User: The target is an HMA domain-containing protein from an unclassified Collinsella, possibly just one domain of it, and the binder is a nanobody.

Target: MPHYPYSDELLIGGMSCCGCAQNVTNALNALDGIWATVTYTDHTACIRSKNPIDREVLEAAVRDAGYYVIKP

Starting nanobody: QVQLVESGGGLVQAGGSLRLSCTASGRTIDDFDVAWFRQAPGKEREFLATVFWHDDNTYYMDSVKGRFTISRDKGKNTVYLQMDSLKPEDTAVYYCTAHDASDPNAEYWGQGTQVTVSS

Predicted complex (target, then binder):
């Protein structure tokens, strides 16, 4: 697998169930060069990427899925 | 639709404590994720802590973890930020925010309350 040297952590609002976490995961993993895991109980998305992370791109993907990022 | 008013700020000596309040009107705070931010002059706004609407779980930035505590009093429609072991670098205007958990675009901000920590 290609090495994913860049990382970020997002705090996700609006998730009310574990199915919501899957929706956010799917939305983030649709972005090219992004590998994301979303933990519903921690309200977090852990992001790894091949290229430097544009946080606004991540935030827009989350918002388009019906959720939002609480800015750390 | 919802209005947030922060209070409890003031002047305190280093090592001291303050409790900030964020009281909502117009709607109940029960269905909002509520967060605290701060902004010092000439600096970018900094996220500090949040309490989530669904499970009341909390999250803290490392810079305040163990010193600050966020809590919610649904009976008073209020969220608190208890700040202990205050340092001069905590000097800032503190804002509460409420985000409607069902609408990714519905975010509300209070006017802010000044906290000044003297050495």
């Amino acid at each position: 697998m290609p090495h994913y040297p860049y990382s970020d952590e997002l705090l996700i609002g609006g998730m009310s169930c574990c199915g919501c976490a899957q929706n956010v995961t799917n939305a983030l993993n649709a972005l090219d060069g992004i590998w994301a895991t979303v933990t519903y109980t921690d309200h977090t998305a852990c992001i790894r990427s091949k290229n430097p992370i544009d946080r606004e791109v991540l935030e827009a993907a989350v918002r388009d899925a019906g959720y939002y990022v609480i800015k750390p | 639709q919802v209005q947030l008013v922060e209070s409890g700020g003031g002047l305190v000596q280093a090592g001291g404590s303050l409790r900030l309040s964020c009281t909502a009107s117009g709607r109940t705070i029960d269905d909002f994720d509520v967060a605290w931010f701060r902004q010092a002059p000439g600096k970018e706004r900094e996220f500090l802590a949040t309490v989530f609407w669904h499970d009341d779980n909390t999250y803290y930035m490392d810079s305040v973890k163990g010193r600050f505590t966020i809590s919610r009093d649904k009976g008073k429609n209020t969220v608190y930020l208890q700040m202990d072991s205050l340092k001069p670098e905590d000097t800032a205007v503190y804002y509460c925010t409420a985000h409607d958990a069902s609408d990714p675009n519905a975010e509300y901000w209070g006017q802010g309350t000044q906290v000044t920590v003297s050495s």

What is the site like?

Model: It spans target strand residues Leu11 and His43, helix residues Tyr40 and Arg63, and loops bearing Ser16, Tyr68 and Ile70. Numbering is sequential along each chain, without an antibody scheme. All structures and effects on binding here are computed rather than measured.

User: What happens with Y59K and P104A?

Model: Binder Tyr59, in CDR2, rests on target Leu11, while Pro104, in CDR3, lies against target Arg63, Gly66 and Tyr67. The pair is predicted to be neutral, so the start remains the incumbent, the best design so far and the basis for the next candidate. Lys59 keeps Leu11 and adds a salt bridge to target Asp42, while Ala104 loses Arg63. Gain and loss may cancel.

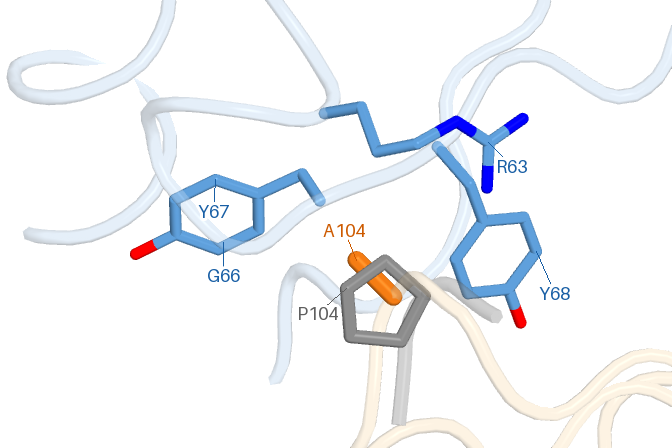
P104A is shown with target Arg63, Gly66, Tyr67 and Tyr68, with the old side chain gray, the new one orange and target residues blue. Only one of the repeated predictions is pictured each time, with dashes for its possible hydrogen bonds; the text follows the consensus of the predictions, so the two can differ.

User: What about A101E?

Model: Ala101, in CDR3, only grazes target Gly14 and Tyr68. No real change in binding is expected, and the incumbent stays. Glutamate merely brushes those residues and target Ser16, suggesting a peripheral position.

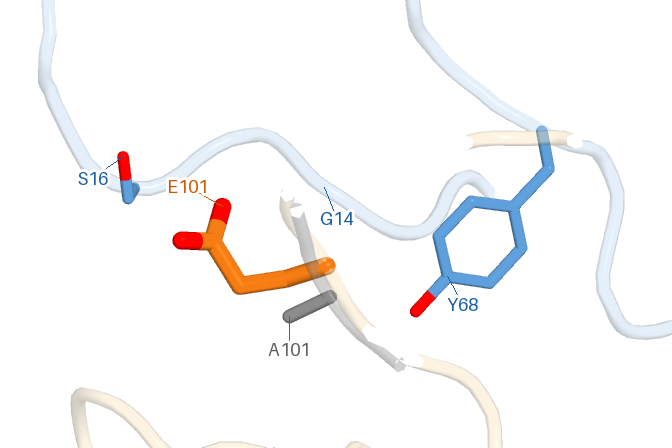
A101E is shown near target Gly14, Ser16 and Tyr68.

User: And D33G with Y59L?

Model: Asp33, in CDR1, lies against target Tyr68 and hydrogen-bonds to it; binder Tyr59 touches target Leu11. This candidate is predicted to impair binding severely. It has no reliable modelled placement, so its contacts are unknown. Glycine may remove a polar anchor and loosen the loop, but the leucine could also be responsible.

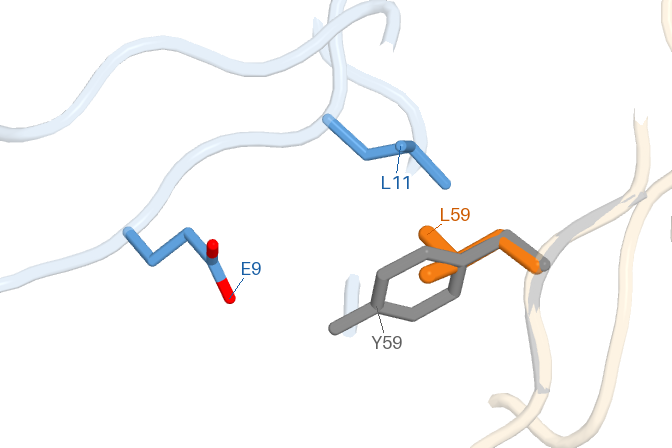
Y59L is overlaid on the incumbent's pose beside target Glu9 and Leu11.

User: How do F52S, N57R and Y59D fare?

Model: All sit in CDR2. Phe52 contacts target Leu11, His43 and Ile70, Asn57 hydrogen-bonds to the backbone of target Thr41, and Tyr59 meets Leu11. The candidate greatly underperforms in silico, and its position on the target is uncertain. Trading aromatic rings for small polar groups plausibly uncovers the hydrophobic patch around Leu11, although no replacement is isolated.

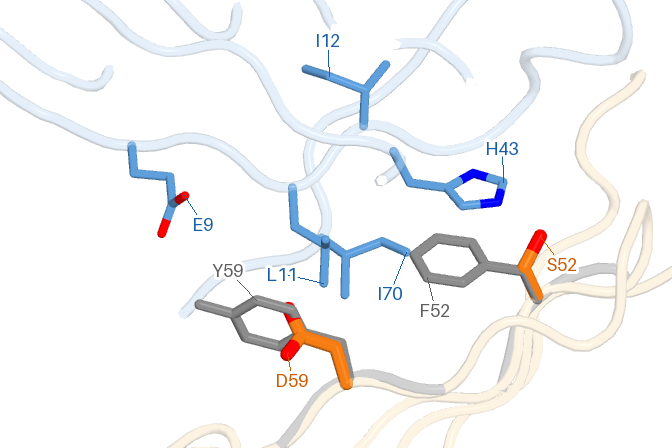
Y59D and F52S are laid onto the incumbent's pose with target Glu9, Leu11, Ile12, His43 and Ile70.

User: What does Y59H do alone?

Model: It replaces the binder tyrosine resting on target Leu11. Predicted binding is about the same, and the incumbent stands. Histidine still touches Leu11, so a smaller ring seems sufficient for that contact.

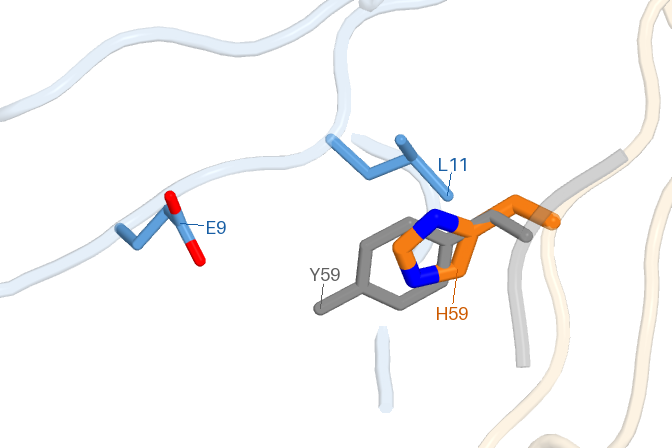
Y59H appears beside target Glu9 and Leu11.

User: What about H54P?

Model: His54, in CDR2, touches target Ser16 and hydrogen-bonds to target Tyr40. The replacement is predicted to improve binding and is carried forward. Proline keeps Ser16 but gives up the hydrogen bond. Elsewhere, binder Asp33 gains a hydrogen bond to the backbone of target Gly14 and binder Pro104 reaches target Tyr68, while framework Phe47 leaves target Lys71. Proline restricts the backbone and may hold CDR2 in a shape that suits the site.

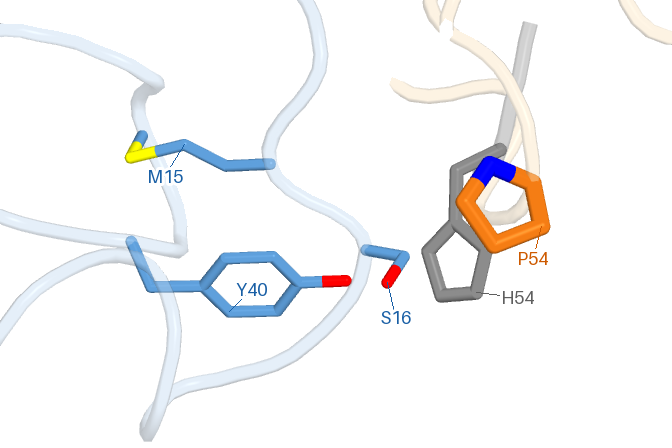
H54P is shown with target Met15, Ser16 and Tyr40.

User: And T50S together with Y59K?

Model: Thr50, in CDR2, skims target Leu11 and Ile70, and binder Tyr59 leans on Leu11. This candidate outperforms the incumbent in silico and takes its place. Ser50 only brushes Ile70, while Lys59 keeps Leu11 and hydrogen-bonds to target Thr44. Framework Phe37 now meets target Ile70, Lys71 and Pro72, although some contacts go, including binder Asn57's bond to target Thr41.

Lysine offers a hydrocarbon stem and a polar tip, and the smaller serine may let the framework settle closer. Neither earns the credit alone.

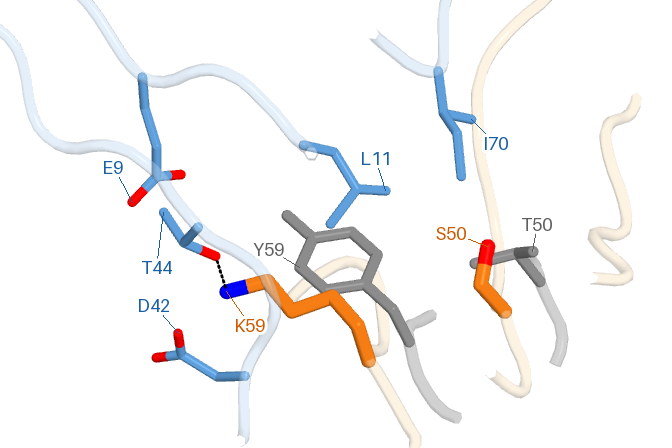
Y59K and T50S are shown among target Glu9, Leu11, Asp42, Thr44 and Ile70.

User: What follows from S50T, K59Y and N105D?

Model: Binder Ser50 grazes target Ile70, Lys59 engages target Leu11 and Thr44, and Asn105, in CDR3, hydrogen-bonds to target Arg63. The combination is expected to hurt and is dropped. Thr50 presses on Ile70, Tyr59 retains only Leu11, and Asp105 hardly reaches Arg63. Binder Phe37 loses its hold on target Ile70 through Pro72, consistent with bulkier residues at 50 and 59 keeping the framework away.

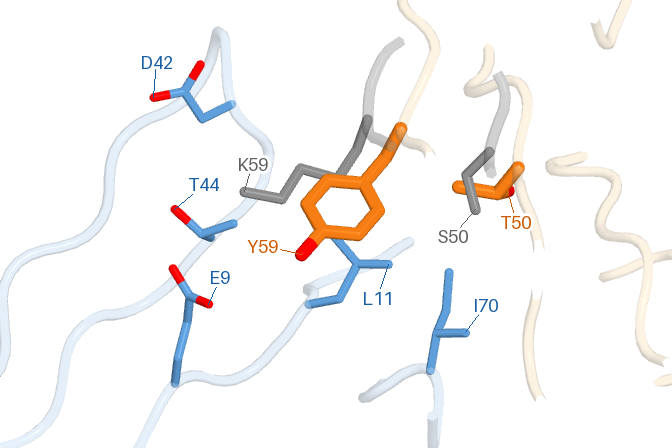
K59Y and S50T appear with target Glu9, Leu11, Asp42, Thr44 and Ile70.

User: How about F52Y, P104L and N105D?

Model: Binder Phe52 covers target Leu11, Gly13, His43 and Ile70. Binder Pro104 lies along target Gly66 through Tyr68, and both its backbone and Asn105 hydrogen-bond to target Arg63. The set is predicted to be neutral and is not kept. Tyr52 loses Leu11, whereas Leu104 adds packing against Arg63 and Asp105 forms a salt bridge with it. A CDR3 gain may offset a CDR2 loss.

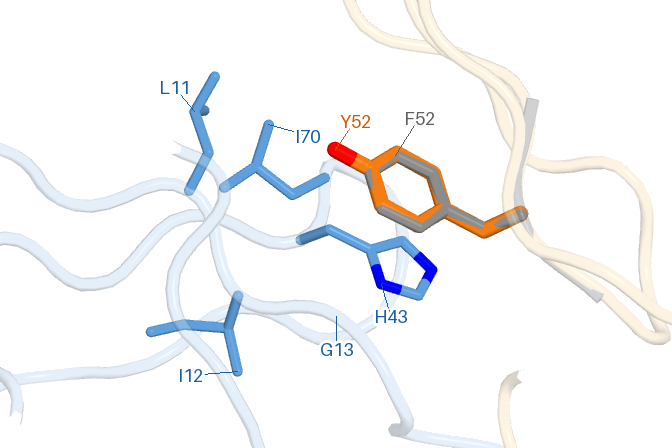
F52Y is shown with target Leu11, Ile12, Gly13, His43 and Ile70.

User: And F52N with P104H?

Model: These replace the binder's ring on target Leu11, Gly13, His43 and Ile70 and its proline along target Gly66 through Tyr68. They are expected to hurt greatly. No dependable arrangement of the complex emerges. More polar side chains probably suit these packing sites poorly, though either replacement could dominate.

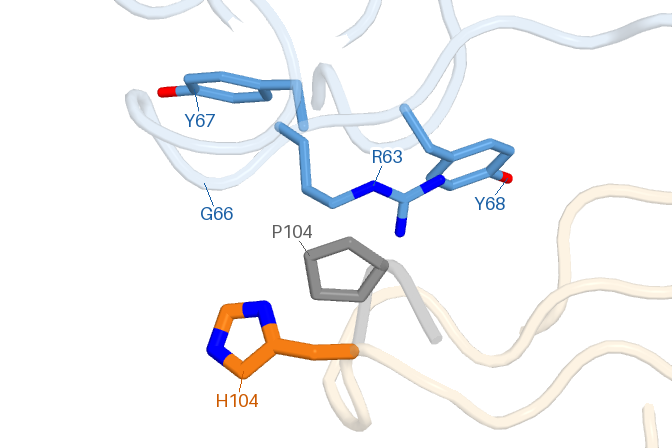
P104H is superimposed on the incumbent's pose near target Arg63, Gly66, Tyr67 and Tyr68.

User: What do V34L, P104V and N105D do?

Model: Val34, in CDR1, has no persistent target contact. Binder Pro104 lines target Gly66 through Tyr68 and, like Asn105, hydrogen-bonds to target Arg63. Together the replacements are predicted to be beneficial, making this the incumbent.

Val104 keeps the loop contacts and trades the backbone hydrogen bond for packing against Arg63, with which Asp105 forms a salt bridge. Binder Trp53 also gains target Ser16. Nonpolar packing beside a charge pair is a plausible reason, though Leu34, still without a lasting contact, might contribute indirectly.

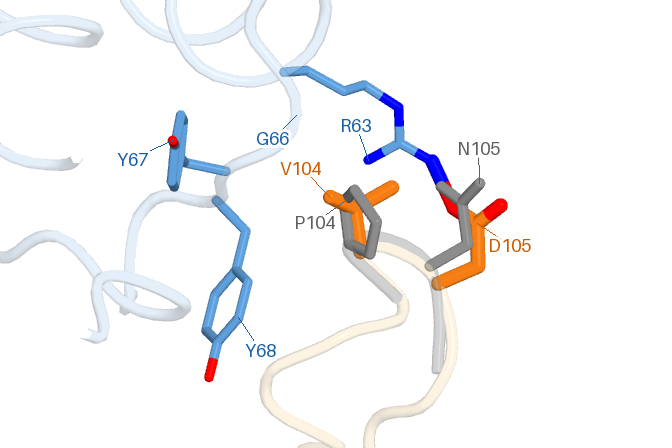
P104V and N105D are shown with target Arg63, Gly66, Tyr67 and Tyr68.

User: What about P54V and D55S?

Model: In CDR2, Pro54 touches target Ser16 and Asp55 hydrogen-bonds to target Tyr40. The pair is predicted to be strongly deleterious. Val54 still meets Ser16, but Ser55 touches Tyr40 without that bond, and binder Asn57 loses its contact with target Thr41 and its bond to target His43. This suggests a shift in the loop that either replacement could cause.

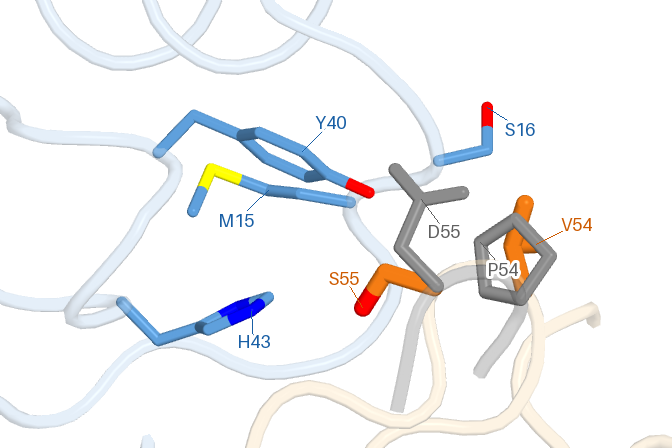
P54V and D55S appear beside target Met15, Ser16, Tyr40 and His43.

User: How does the candidate with P54H, K59Y and V104A fare?

Model: Binder Pro54 meets target Ser16, Lys59 engages target Leu11 and Thr44, and Val104 contacts target Arg63 and Gly66 through Tyr68. In silico, it underperforms by a wide margin. His54 makes only glancing contacts, Tyr59 exchanges Thr44 for target Glu9 and Lys71, and Ala104 loses Arg63 and Gly66. Framework Phe37 and Arg45 shed contacts too, so the cost is probably spread across the interface.

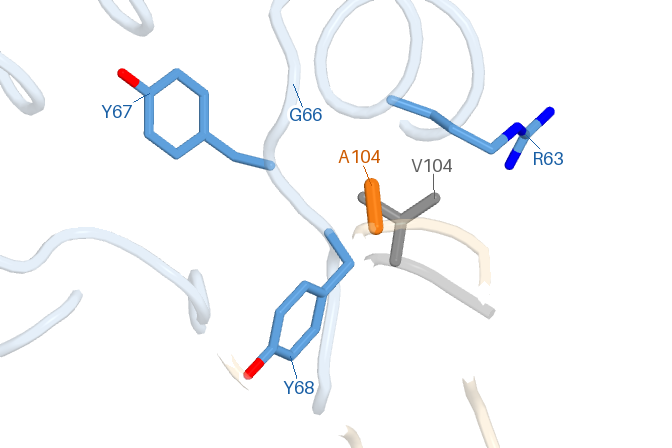
V104A is shown against target Arg63, Gly66, Tyr67 and Tyr68.

User: And P54F, K59Y and V104P?

Model: The same binder residues change, facing target Ser16, Leu11 and Thr44, and the patch around Arg63 and Tyr68. This set is predicted to impair binding sharply. Phe54 keeps Ser16, Tyr59 bonds to target Lys71 instead of Thr44, and Pro104 loses Tyr68. Binder Phe37 leaves target Ile70, and binder Asp55 switches from target Tyr40 to His43. New hydrogen bonds apparently cannot compensate for the altered seating.

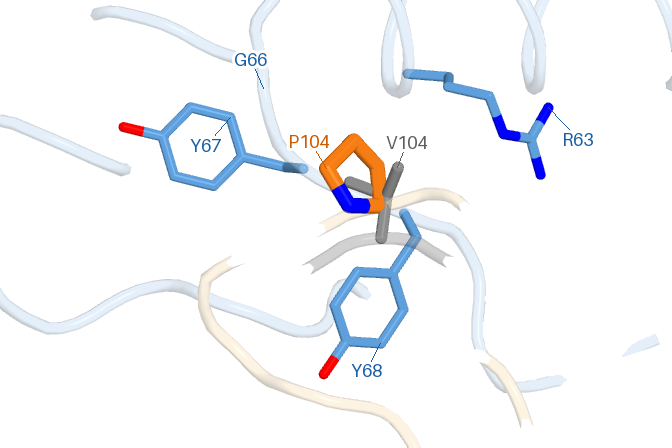
V104P appears with target Arg63, Gly66, Tyr67 and Tyr68.

User: What happens with D31N and A101S?

Model: Asp31, in CDR1, makes no consistent contact, and binder Ala101 skims target Gly14 and Tyr68. The pair is expected neither to help nor to hurt, leaving the incumbent in place. Contacts are unchanged, which suggests that both positions lie outside the core interface.

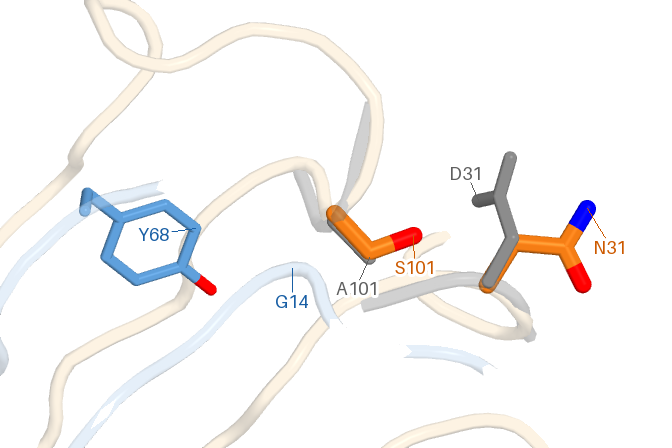
A101S and D31N are shown with target Gly14 and Tyr68.

User: What about F52I with D105N?

Model: Binder Phe52 sits on target Leu11, Gly13, His43 and Ile70, and Asp105 pairs with target Arg63. The candidate underperforms in silico. Ile52 loses Gly13, and Asn105 scarcely reaches Arg63. Binder Asp33 also loses its bond to target Gly14, and Phe37 parts from target Ile70 and Lys71. Losing the flat ring, the charge or both may explain it.

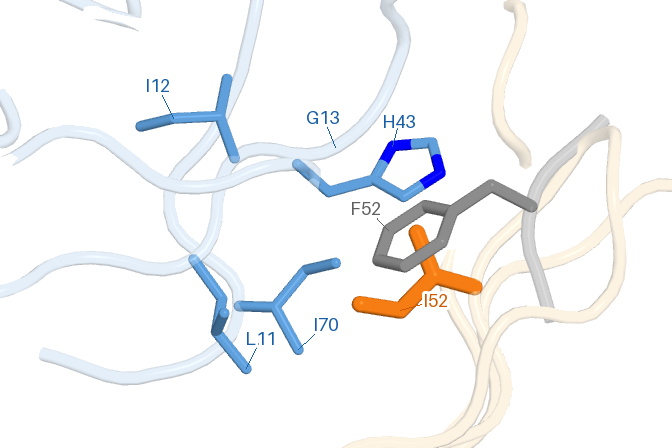
F52I is shown among target Leu11, Ile12, Gly13, His43 and Ile70.

User: And F52Y with D105N?

Model: These again alter the binder's ring over the target's Leu11 patch and its salt bridge to target Arg63. The effect is predicted to be deleterious. Tyr52 keeps target His43 and Ile70 but loses Leu11 and Gly13, and Asn105 has no stable partner. Tyrosine also lost Leu11 in the neutral candidate with Leu104 and Asp105, so its hydroxyl may fit poorly, though its cost cannot be separated from that of the lost charge.

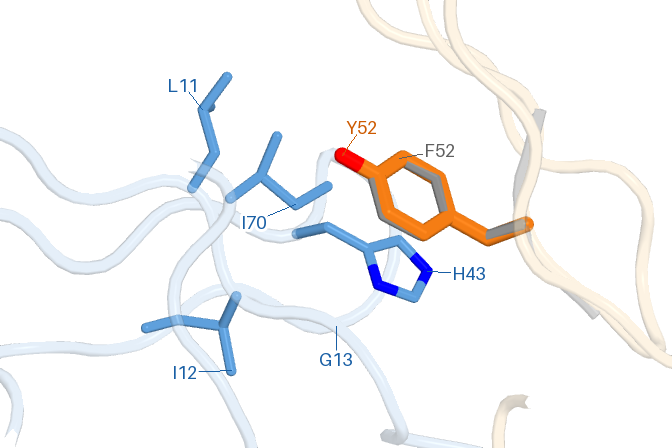
F52Y appears beside target Leu11, Ile12, Gly13, His43 and Ile70.

User: How do S50T, K59Y and E107L fare?

Model: Binder Ser50 brushes target Leu11 and Ile70, Lys59 engages target Leu11 and Thr44, and Glu107, in CDR3, has no regular contact. They are expected to hurt substantially. Thr50 presses on Ile70, Tyr59 lacks the Thr44 bond, and binder Phe37 again loses target Ile70 through Pro72, supporting the idea that positions 50 and 59 govern the framework's approach. Leu107 finds no partner, so the contacts do not explain any part it plays.

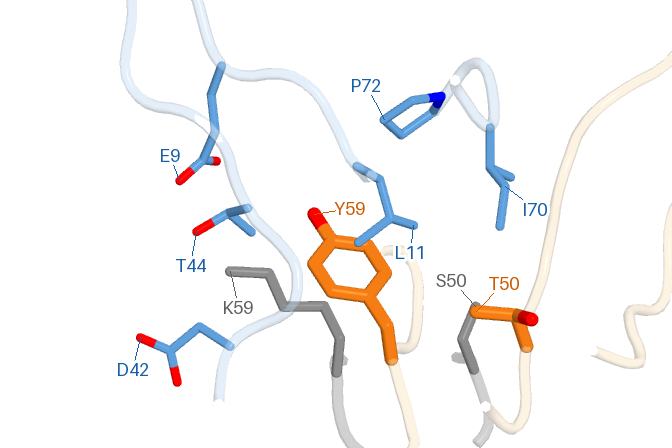
K59Y and S50T are shown with target Glu9, Leu11, Asp42, Thr44, Ile70 and Pro72.

User: Which design is best overall?

Model: It is the incumbent carrying V34L, T50S, H54P, Y59K, P104V and N105D. It far outperforms the start in silico, and its interface is predicted with moderate confidence.

Final nanobody: QVQLVESGGGLVQAGGSLRLSCTASGRTIDDFDLAWFRQAPGKEREFLASVFWPDDNTKYMDSVKGRFTISRDKGKNTVYLQMDSLKPEDTAVYYCTAHDASDVDAEYWGQGTQVTVSS

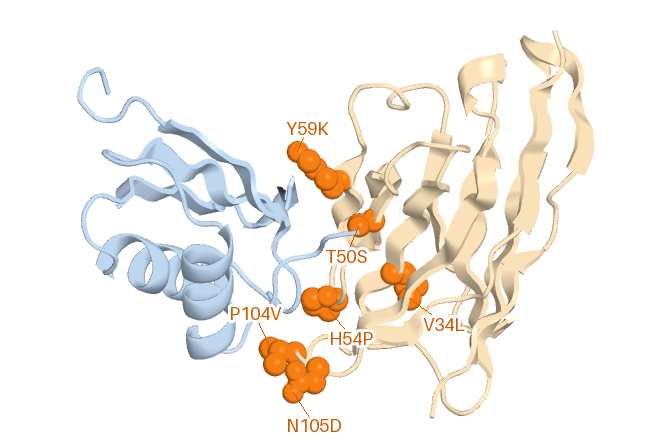
The whole final complex shows the target in pale blue and the binder in pale orange, with side chains that differ from the start as orange spheres.

User: What does this target want from a binder?

Model: The predictions favor hydrophobic cover for target Leu11 and Ile70, supplied by binder Phe52 and framework Phe37 and Phe47. They prefer a small serine at binder position 50 together with lysine at 59, which reaches target Thr44. Elsewhere in CDR2, they favor rigid Pro54 against target Ser16, with Asp55 and Asn57 hydrogen-bonding to target Tyr40 and His43. Binder Asp33 supplies hydrogen bonds to target Gly14 and Tyr68, while nonpolar Val104 and acidic Asp105 meet target Arg63.

They disfavor combinations that put small polar residues at binder position 52, remove Pro54, strip the aspartates at 33, 55 or 105, or restore Thr50 with Tyr59. The replacements tried at 31 and 101 make little predicted difference. Among the gains, only Pro54 is isolated by a single replacement, so the other preferences apply to combinations.